# Mutating an antibody Fv against a Flexibacter DUF4248 protein

The target is a DUF4248 domain-containing protein from Flexibacter flexilis DSM 6793: MKEKEANNFNFTAMSKAQITEAYNFRDFKSVHARIKDIVNIGRRKMFTPKEVSLIVDALGPFGSKP

The starting Fv, numbered sequentially along each chain: VH: QVQLQESGPGLVKPSETLSLTCTVSGGSIRTSGYGWGWIRQPPGKGLEWIGSIYLTGNTFYNPSLKSRVTISVDTSKNQFSLKMNSMTAADTAVYYCARLRSLPIKGKPFSVSIVVDYWGQGTLVTVSS VL: QSALTQPPSVSGAPGQRVAISCTGSSANVIAGNYVHWYQQLPRTAPKLLIYGNSNRPSGVPDRFSGSQSGTSASLVITGLQPEDEADYFCQSYDDSGFILVFGTGTKVTVL

All structures and binding outcomes here are computed predictions, and none has been measured.

## Round 1

Q: What's the likely effect of VH L103Y with VL F98D?

A: Likely a large loss in binding. In the parent sequence, the starting design, VH Leu103 lies against target Phe9 and VL Phe98 against target Pro61. The variant has no reliable pose. A bulkier ring and a new charge could each disturb these nonpolar contacts, but we cannot separate their effects.

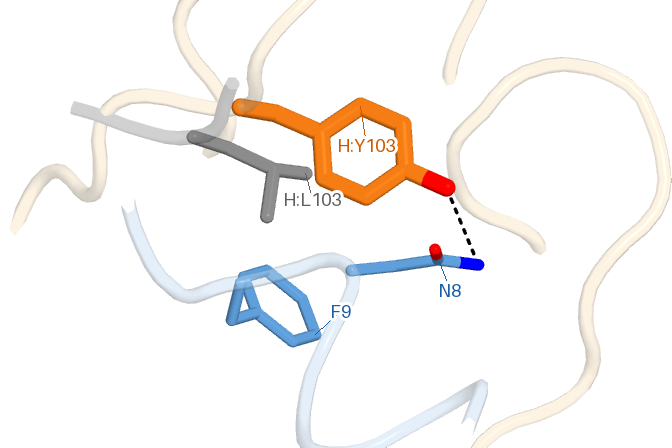
VH L103Y near target Asn8 and Phe9, with the old side chain gray, the new one orange and target residues blue. Throughout, dashed lines are the polar contacts of just the one model drawn; the discussion ignores those that don't recur across predictions.

## Round 2

Q: Is binding to the target preserved in the VH Y54P variant?

A: No, it's predicted to be greatly reduced. VH Tyr54, in CDR-H2, covers the target stretch from Asp57 to Pro61. With proline, the complex cannot be placed confidently. Proline lacks the broad aromatic face and restricts the backbone, so it probably costs both contact surface and loop shape.

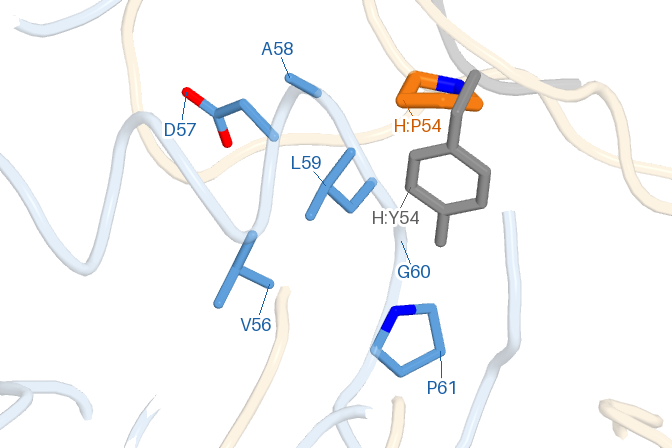
VH Y54P beside target Val56 through Pro61.

## Round 3

Q: Could you check whether VH R101D gives the target a stronger partner than the parent sequence?

A: No, a much weaker one is predicted. VH Arg101, in CDR-H3, rests on target Phe9, and the variant's pose is uncertain. Aspartate may be too short to supply that contact, and its charge may sit badly near the target's acidic Glu3.

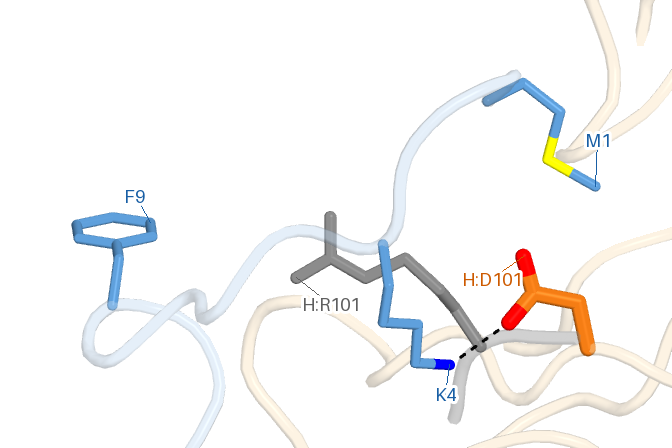
VH R101D with target Met1, Lys4 and Phe9.

## Round 4

Q: VL A31D: good idea or bad idea for binding?

A: Neither, really. Predicted binding holds steady. This CDR-L1 position makes no lasting contact with the target as alanine or aspartate, so the new charge presumably has nothing to attract or repel. The parent sequence stays.

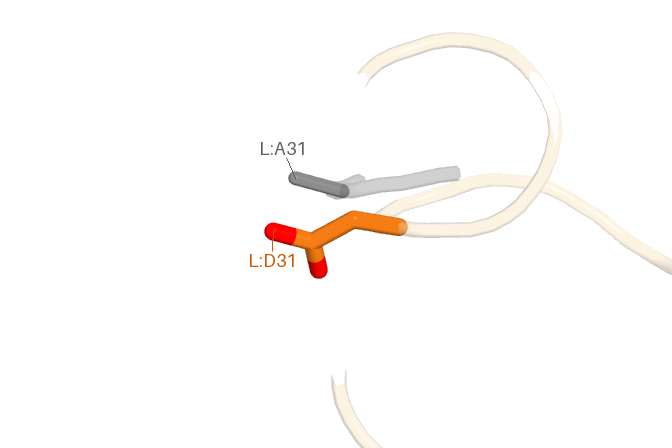
VL A31D, with no target residue close enough to draw.

## Round 5

Q: Does VL Y51D with VL F98W push affinity up or down?

A: Far down, by prediction. VL Tyr51 is a framework residue, yet it hydrogen-bonds to target Asn8 and leans on both Asn8 and Phe9. Aspartate gives up that ring, while tryptophan may crowd the spot where VL Phe98 meets target Pro61. No dependable pose emerges to tell us which matters more.

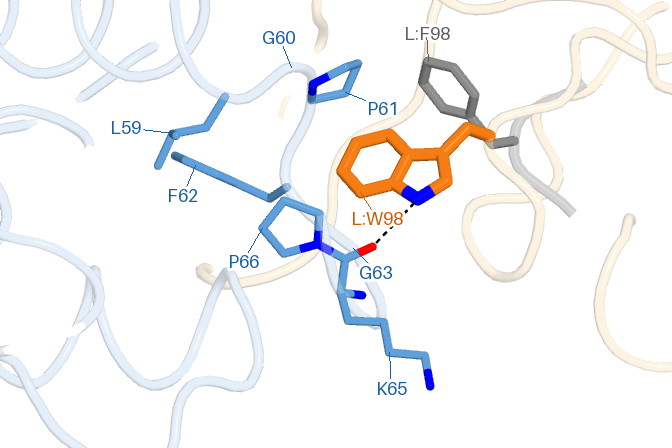
VL F98W near target Leu59 through Gly63, Lys65 and Pro66.

## Round 6

Q: What's the likely effect of VH V112W with VL F98L?

A: Likely a large loss in binding, with no settled pose. VH Val112, in CDR-H3, nestles among target Phe11, Pro61 and Phe62, where tryptophan may not fit. Leucine at VL 98 also removes an aromatic face from target Pro61. Both replacements are hydrophobic, which suggests that shape matters here too.

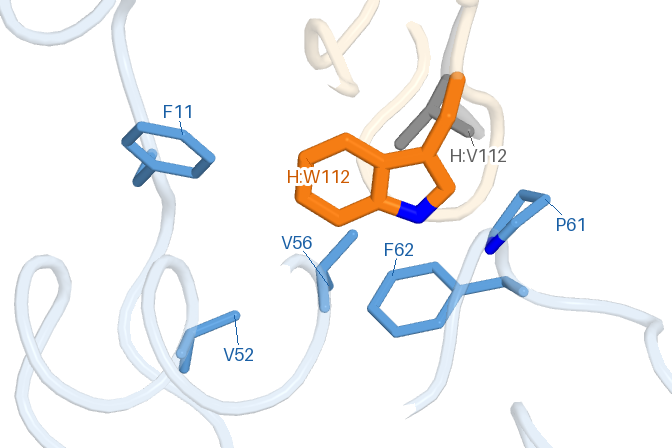
VH V112W among target Phe11, Val52, Val56, Pro61 and Phe62.

## Round 7

Q: Is binding preserved in the variant carrying VH G33N and VH P104W?

A: No, it's predicted to be reduced. VH Gly33 only grazes target Asp57 and Ala58, whereas VH Pro104 sits against target Phe9 and Phe11. The variant's placement is unclear. Losing proline's compact, rigid ring could unsettle CDR-H3, though the asparagine may also contribute.

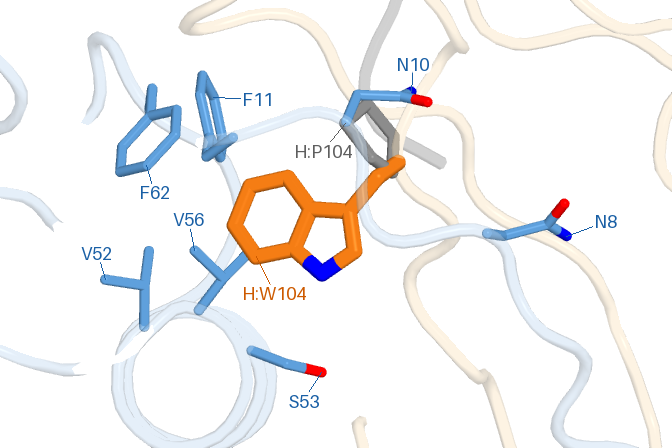
VH P104W near target Asn8, Asn10, Phe11, Val56 and Phe62.

## Round 8

Q: Do VH R101Y and VL Y51S give the target a stronger partner?

A: No, a far weaker one in the prediction. VH Arg101 and VL Tyr51 both touch target Phe9, and Tyr51 also hydrogen-bonds to target Asn8. Serine keeps a hydroxyl but probably lacks the reach to use it there. Without a trustworthy pose, we cannot judge the new VH tyrosine separately.

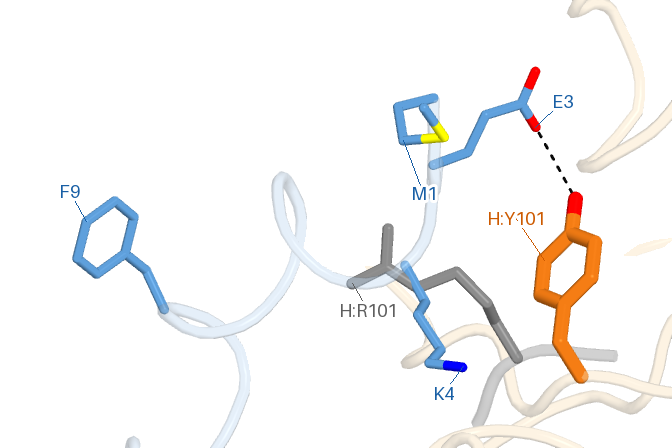
VH R101Y with target Met1, Glu3, Lys4 and Phe9.

## Round 9

Q: VH L103D with VL Y51W: good idea or bad idea?

A: Bad idea; predicted binding drops, and the pose is unresolved. Both original residues border target Phe9. Aspartate puts a charge where leucine offered a nonpolar surface, and tryptophan lacks the hydroxyl that tyrosine can offer target Asn8. Either could be responsible, and the starting design remains the parent sequence.

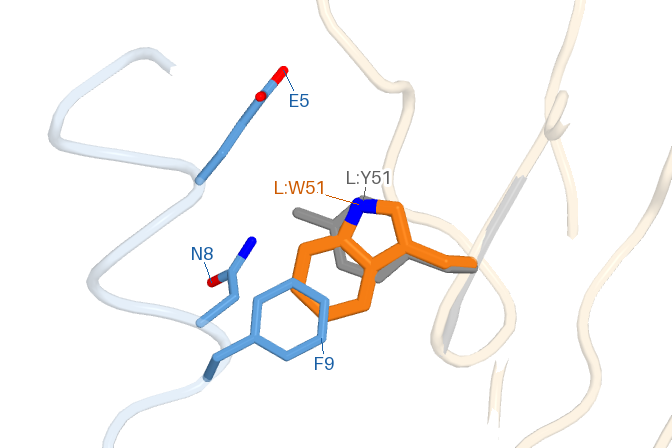
VL Y51W, laid onto the earlier design's pose, with target Glu5, Asn8 and Phe9.

## Round 10

Q: Would you expect VH Y34R to push affinity up or down?

A: Up, according to the prediction. VH Tyr34, in CDR-H1, only brushes target Asp57, while arginine forms salt bridges with target Glu3 and Asp57. A long, positive side chain plausibly suits these acids.

The surroundings shift too. VH Arg101 leaves target Phe9 for Met1 and a salt bridge with Glu3, and VH Thr56 gains a backbone hydrogen bond with target Ala58. VH Val115 loses target Phe9, and VL Tyr51 loses its bond to target Asn8. This variant becomes the parent sequence.

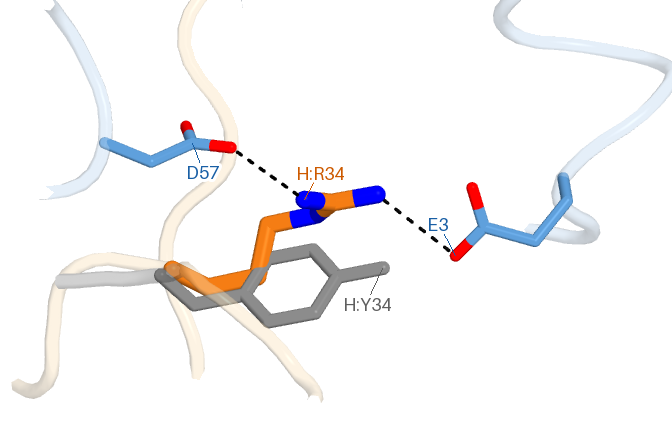
VH Y34R with target Glu3 and Asp57.

## Round 11

Q: What's the likely effect of VH G33E with VH T56L?

A: Likely a gain in binding. Where glycine hardly reached target Asp57, VH Glu33 lies along target Lys50 and Leu54 and forms a salt bridge with the lysine. VH Leu56 gives up threonine's side-chain hydrogen bond to target Ala58, but keeps the backbone bond and reaches target Ile38.

VH Phe110 also picks up target Glu21, although VH Arg34 loses its salt bridges and VH Arg101 leaves target Met1. Charge pairing and added hydrophobic contact could each explain the gain. Both mutations join the parent sequence.

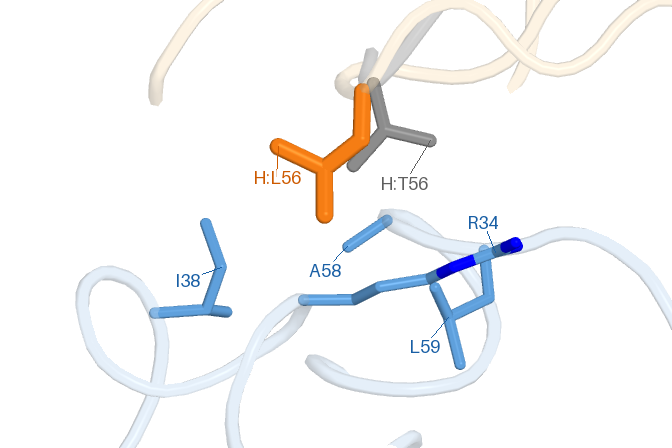
VH T56L with target Arg34, Ile38, Ala58 and Leu59.

## Round 12

Q: Is binding preserved with VH L56A and VH F60S?

A: No, it's predicted to fall sharply. VH Ala56 keeps the backbone bond to target Ala58 and touches Leu59, but no longer reaches Ile38. VH Phe60 covers target Gly60, Pro61 and Ser64, whereas serine makes no persistent contact. VH Phe110 also loses target Glu21 and Ala22. Shrinking both CDR-H2 side chains probably strips away too much contact surface.

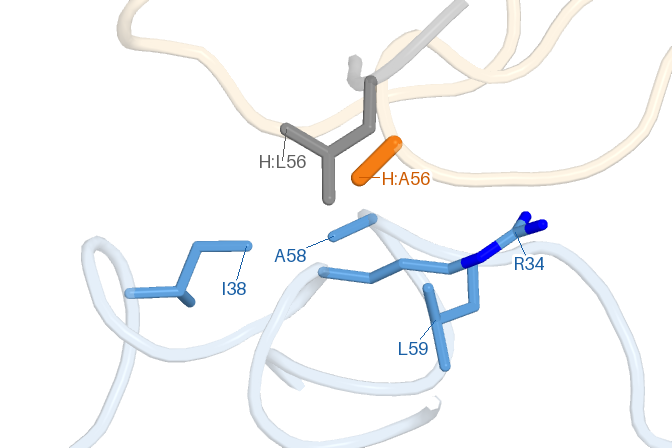
VH L56A with target Arg34, Ile38, Ala58 and Leu59.

## Round 13

Q: Could you check whether VL G52N makes a stronger partner for the target?

A: No, a weaker one is expected. VL Gly52, in CDR-L2, just skims target Phe9, and asparagine holds no stable contact. VL Tyr34 loses its contact with Phe9, although VL Ser58 gains a backbone hydrogen bond to target Glu5. The added side chain may disturb the fit around the target's ring.

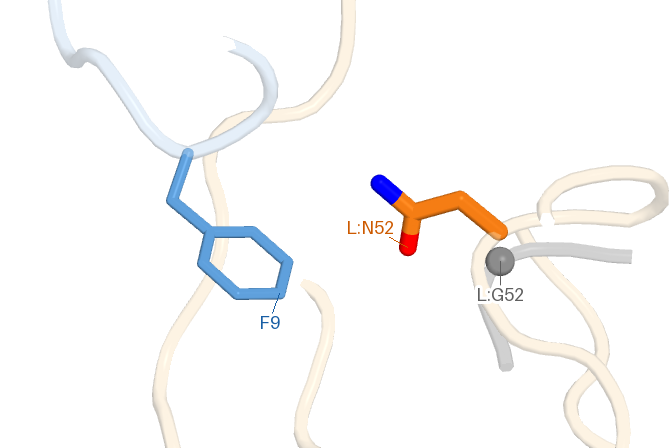
VL G52N beside target Phe9.

## Round 14

Q: VH L56F with VH R101L: good idea or bad idea?

A: Neither; modelled binding is about the same. VH Phe56 keeps leucine's contacts with target Ile38 and Ala58, including the backbone bond. VH Leu101 rests on target Met1, where arginine only grazed Phe9. VL Tyr51 and Ser58 gain hydrogen bonds to target Glu5, while VH Phe110 loses target Glu21 and Ala22.

In this combination, a positive charge at VH 101 appears dispensable. The parent sequence is unchanged.

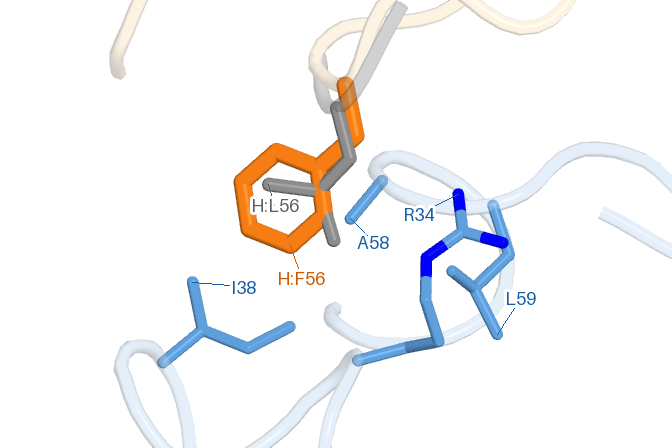
VH L56F with target Arg34, Ile38, Ala58 and Leu59.

## Round 15

Q: In your opinion, does VH K106S push affinity up or down?

A: Neither direction, the prediction suggests. VH Lys106, in CDR-H3, makes only glancing contact with target Asn8, and serine makes none that lasts. The lysine seems to contribute little, and the parent sequence keeps it.

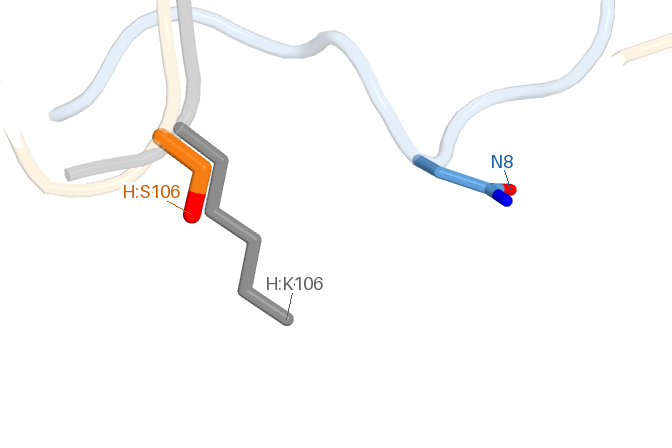
VH K106S near target Asn8.

## Round 16

Q: What's the likely effect of VH G35A with VH S102T?

A: Likely a gain in binding. VH Ala35 just reaches target Asp57, where glycine had no regular contact. VH Ser102 only brushes target Phe11, Val56 and Asp57, while threonine settles against Val56. VH Phe60 loses target Gly60, and VH Phe110 loses target Gln18.

Each mutation adds a methyl group, which may fill a gap or steady a loop, but neither is tested alone. Both are carried forward.

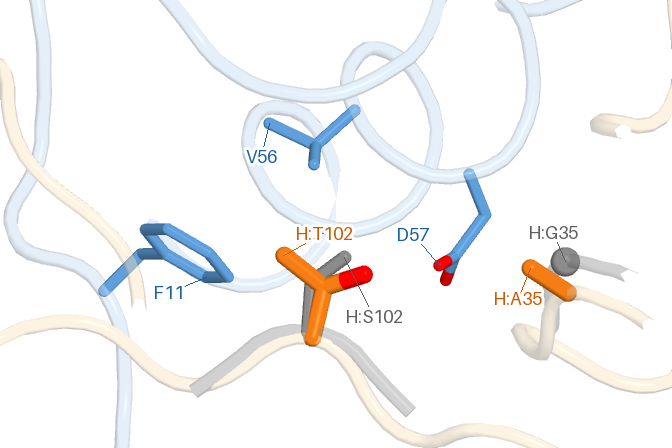
VH S102T and VH G35A with target Phe11, Val56 and Asp57.

## Round 17

Q: Is binding preserved with VH N58H and VH P104L?

A: No, it's predicted to be greatly reduced. VH Asn58 hydrogen-bonds to the backbone of target Leu59; histidine loses that bond and touches target Pro66 instead. VH Leu104 keeps proline's contacts with target Asn10 and Phe11 but loses Phe9.

New contacts from VH Leu55 to target Ala58 and VH Ile114 to target Pro61 apparently do not compensate. The lost bond, the lost proline or both may explain the result.

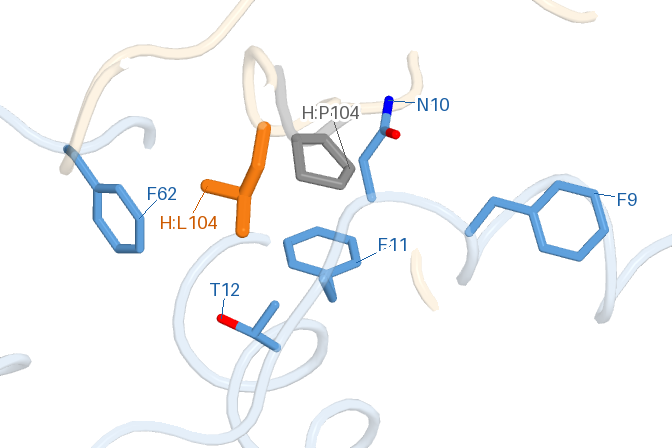
VH P104L with target Phe9, Asn10, Phe11, Thr12 and Phe62.

## What this target wants from a binder

The best design comes from round 16 and carries VH G33E, Y34R, G35A, T56L and S102T, with VL unchanged. It is predicted to bind far better than the start, with a confidently modelled interface.

Its sequence is: VH: QVQLQESGPGLVKPSETLSLTCTVSGGSIRTSERAWGWIRQPPGKGLEWIGSIYLLGNTFYNPSLKSRVTISVDTSKNQFSLKMNSMTAADTAVYYCARLRTLPIKGKPFSVSIVVDYWGQGTLVTVSS VL: QSALTQPPSVSGAPGQRVAISCTGSSANVIAGNYVHWYQQLPRTAPKLLIYGNSNRPSGVPDRFSGSQSGTSASLVITGLQPEDEADYFCQSYDDSGFILVFGTGTKVTVL

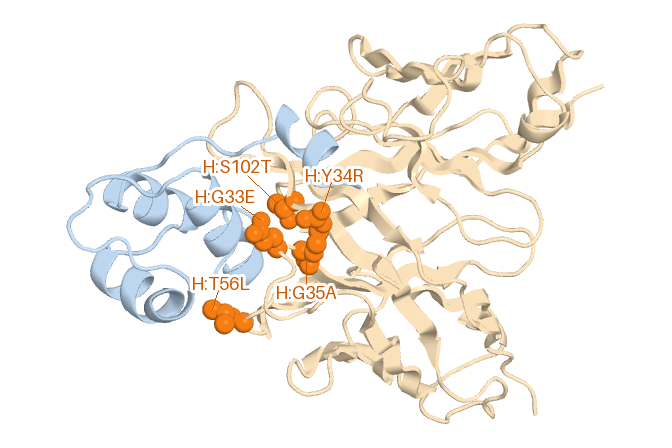
The final complex, with the target pale blue, the binder pale orange and side chains that differ from the start as orange spheres.

The predictions favor nonpolar and aromatic cover for target Phe9, supplied by VH Leu103 and Pro104 and by VL Tyr34 and Tyr51. Around target Pro61, they favor the rings of VH Tyr54, VH Phe60 and VL Phe98, with compact VH Val112 also meeting target Phe11 and Phe62. VH Phe110 extends the interface to target Met14, Glu21 and Ala22.

CDR-H2 grips the target's backbone from Asp57 to Leu59, through the backbones of VH 55 and 56 and through VH Asn58. At VH 56, the predictions favor a hydrophobic side chain that reaches target Ile38, such as leucine or phenylalanine. They also favor glutamate at VH 33 opposite target Lys50, and small Ala35 and Thr102 in VH near target Asp57 and Val56. Arginine is favored over tyrosine at VH 34, though its salt bridges do not persist.

The predictions argue against proline at VH 54, aspartate at VH 101 and asparagine at VL 52. Every variant replacing VH Leu103, VH Pro104, VL Tyr51 or VL Phe98 also fares worse, though always with a second mutation present. VL 31 and VH 106 tolerate the changes tried, with no predicted benefit.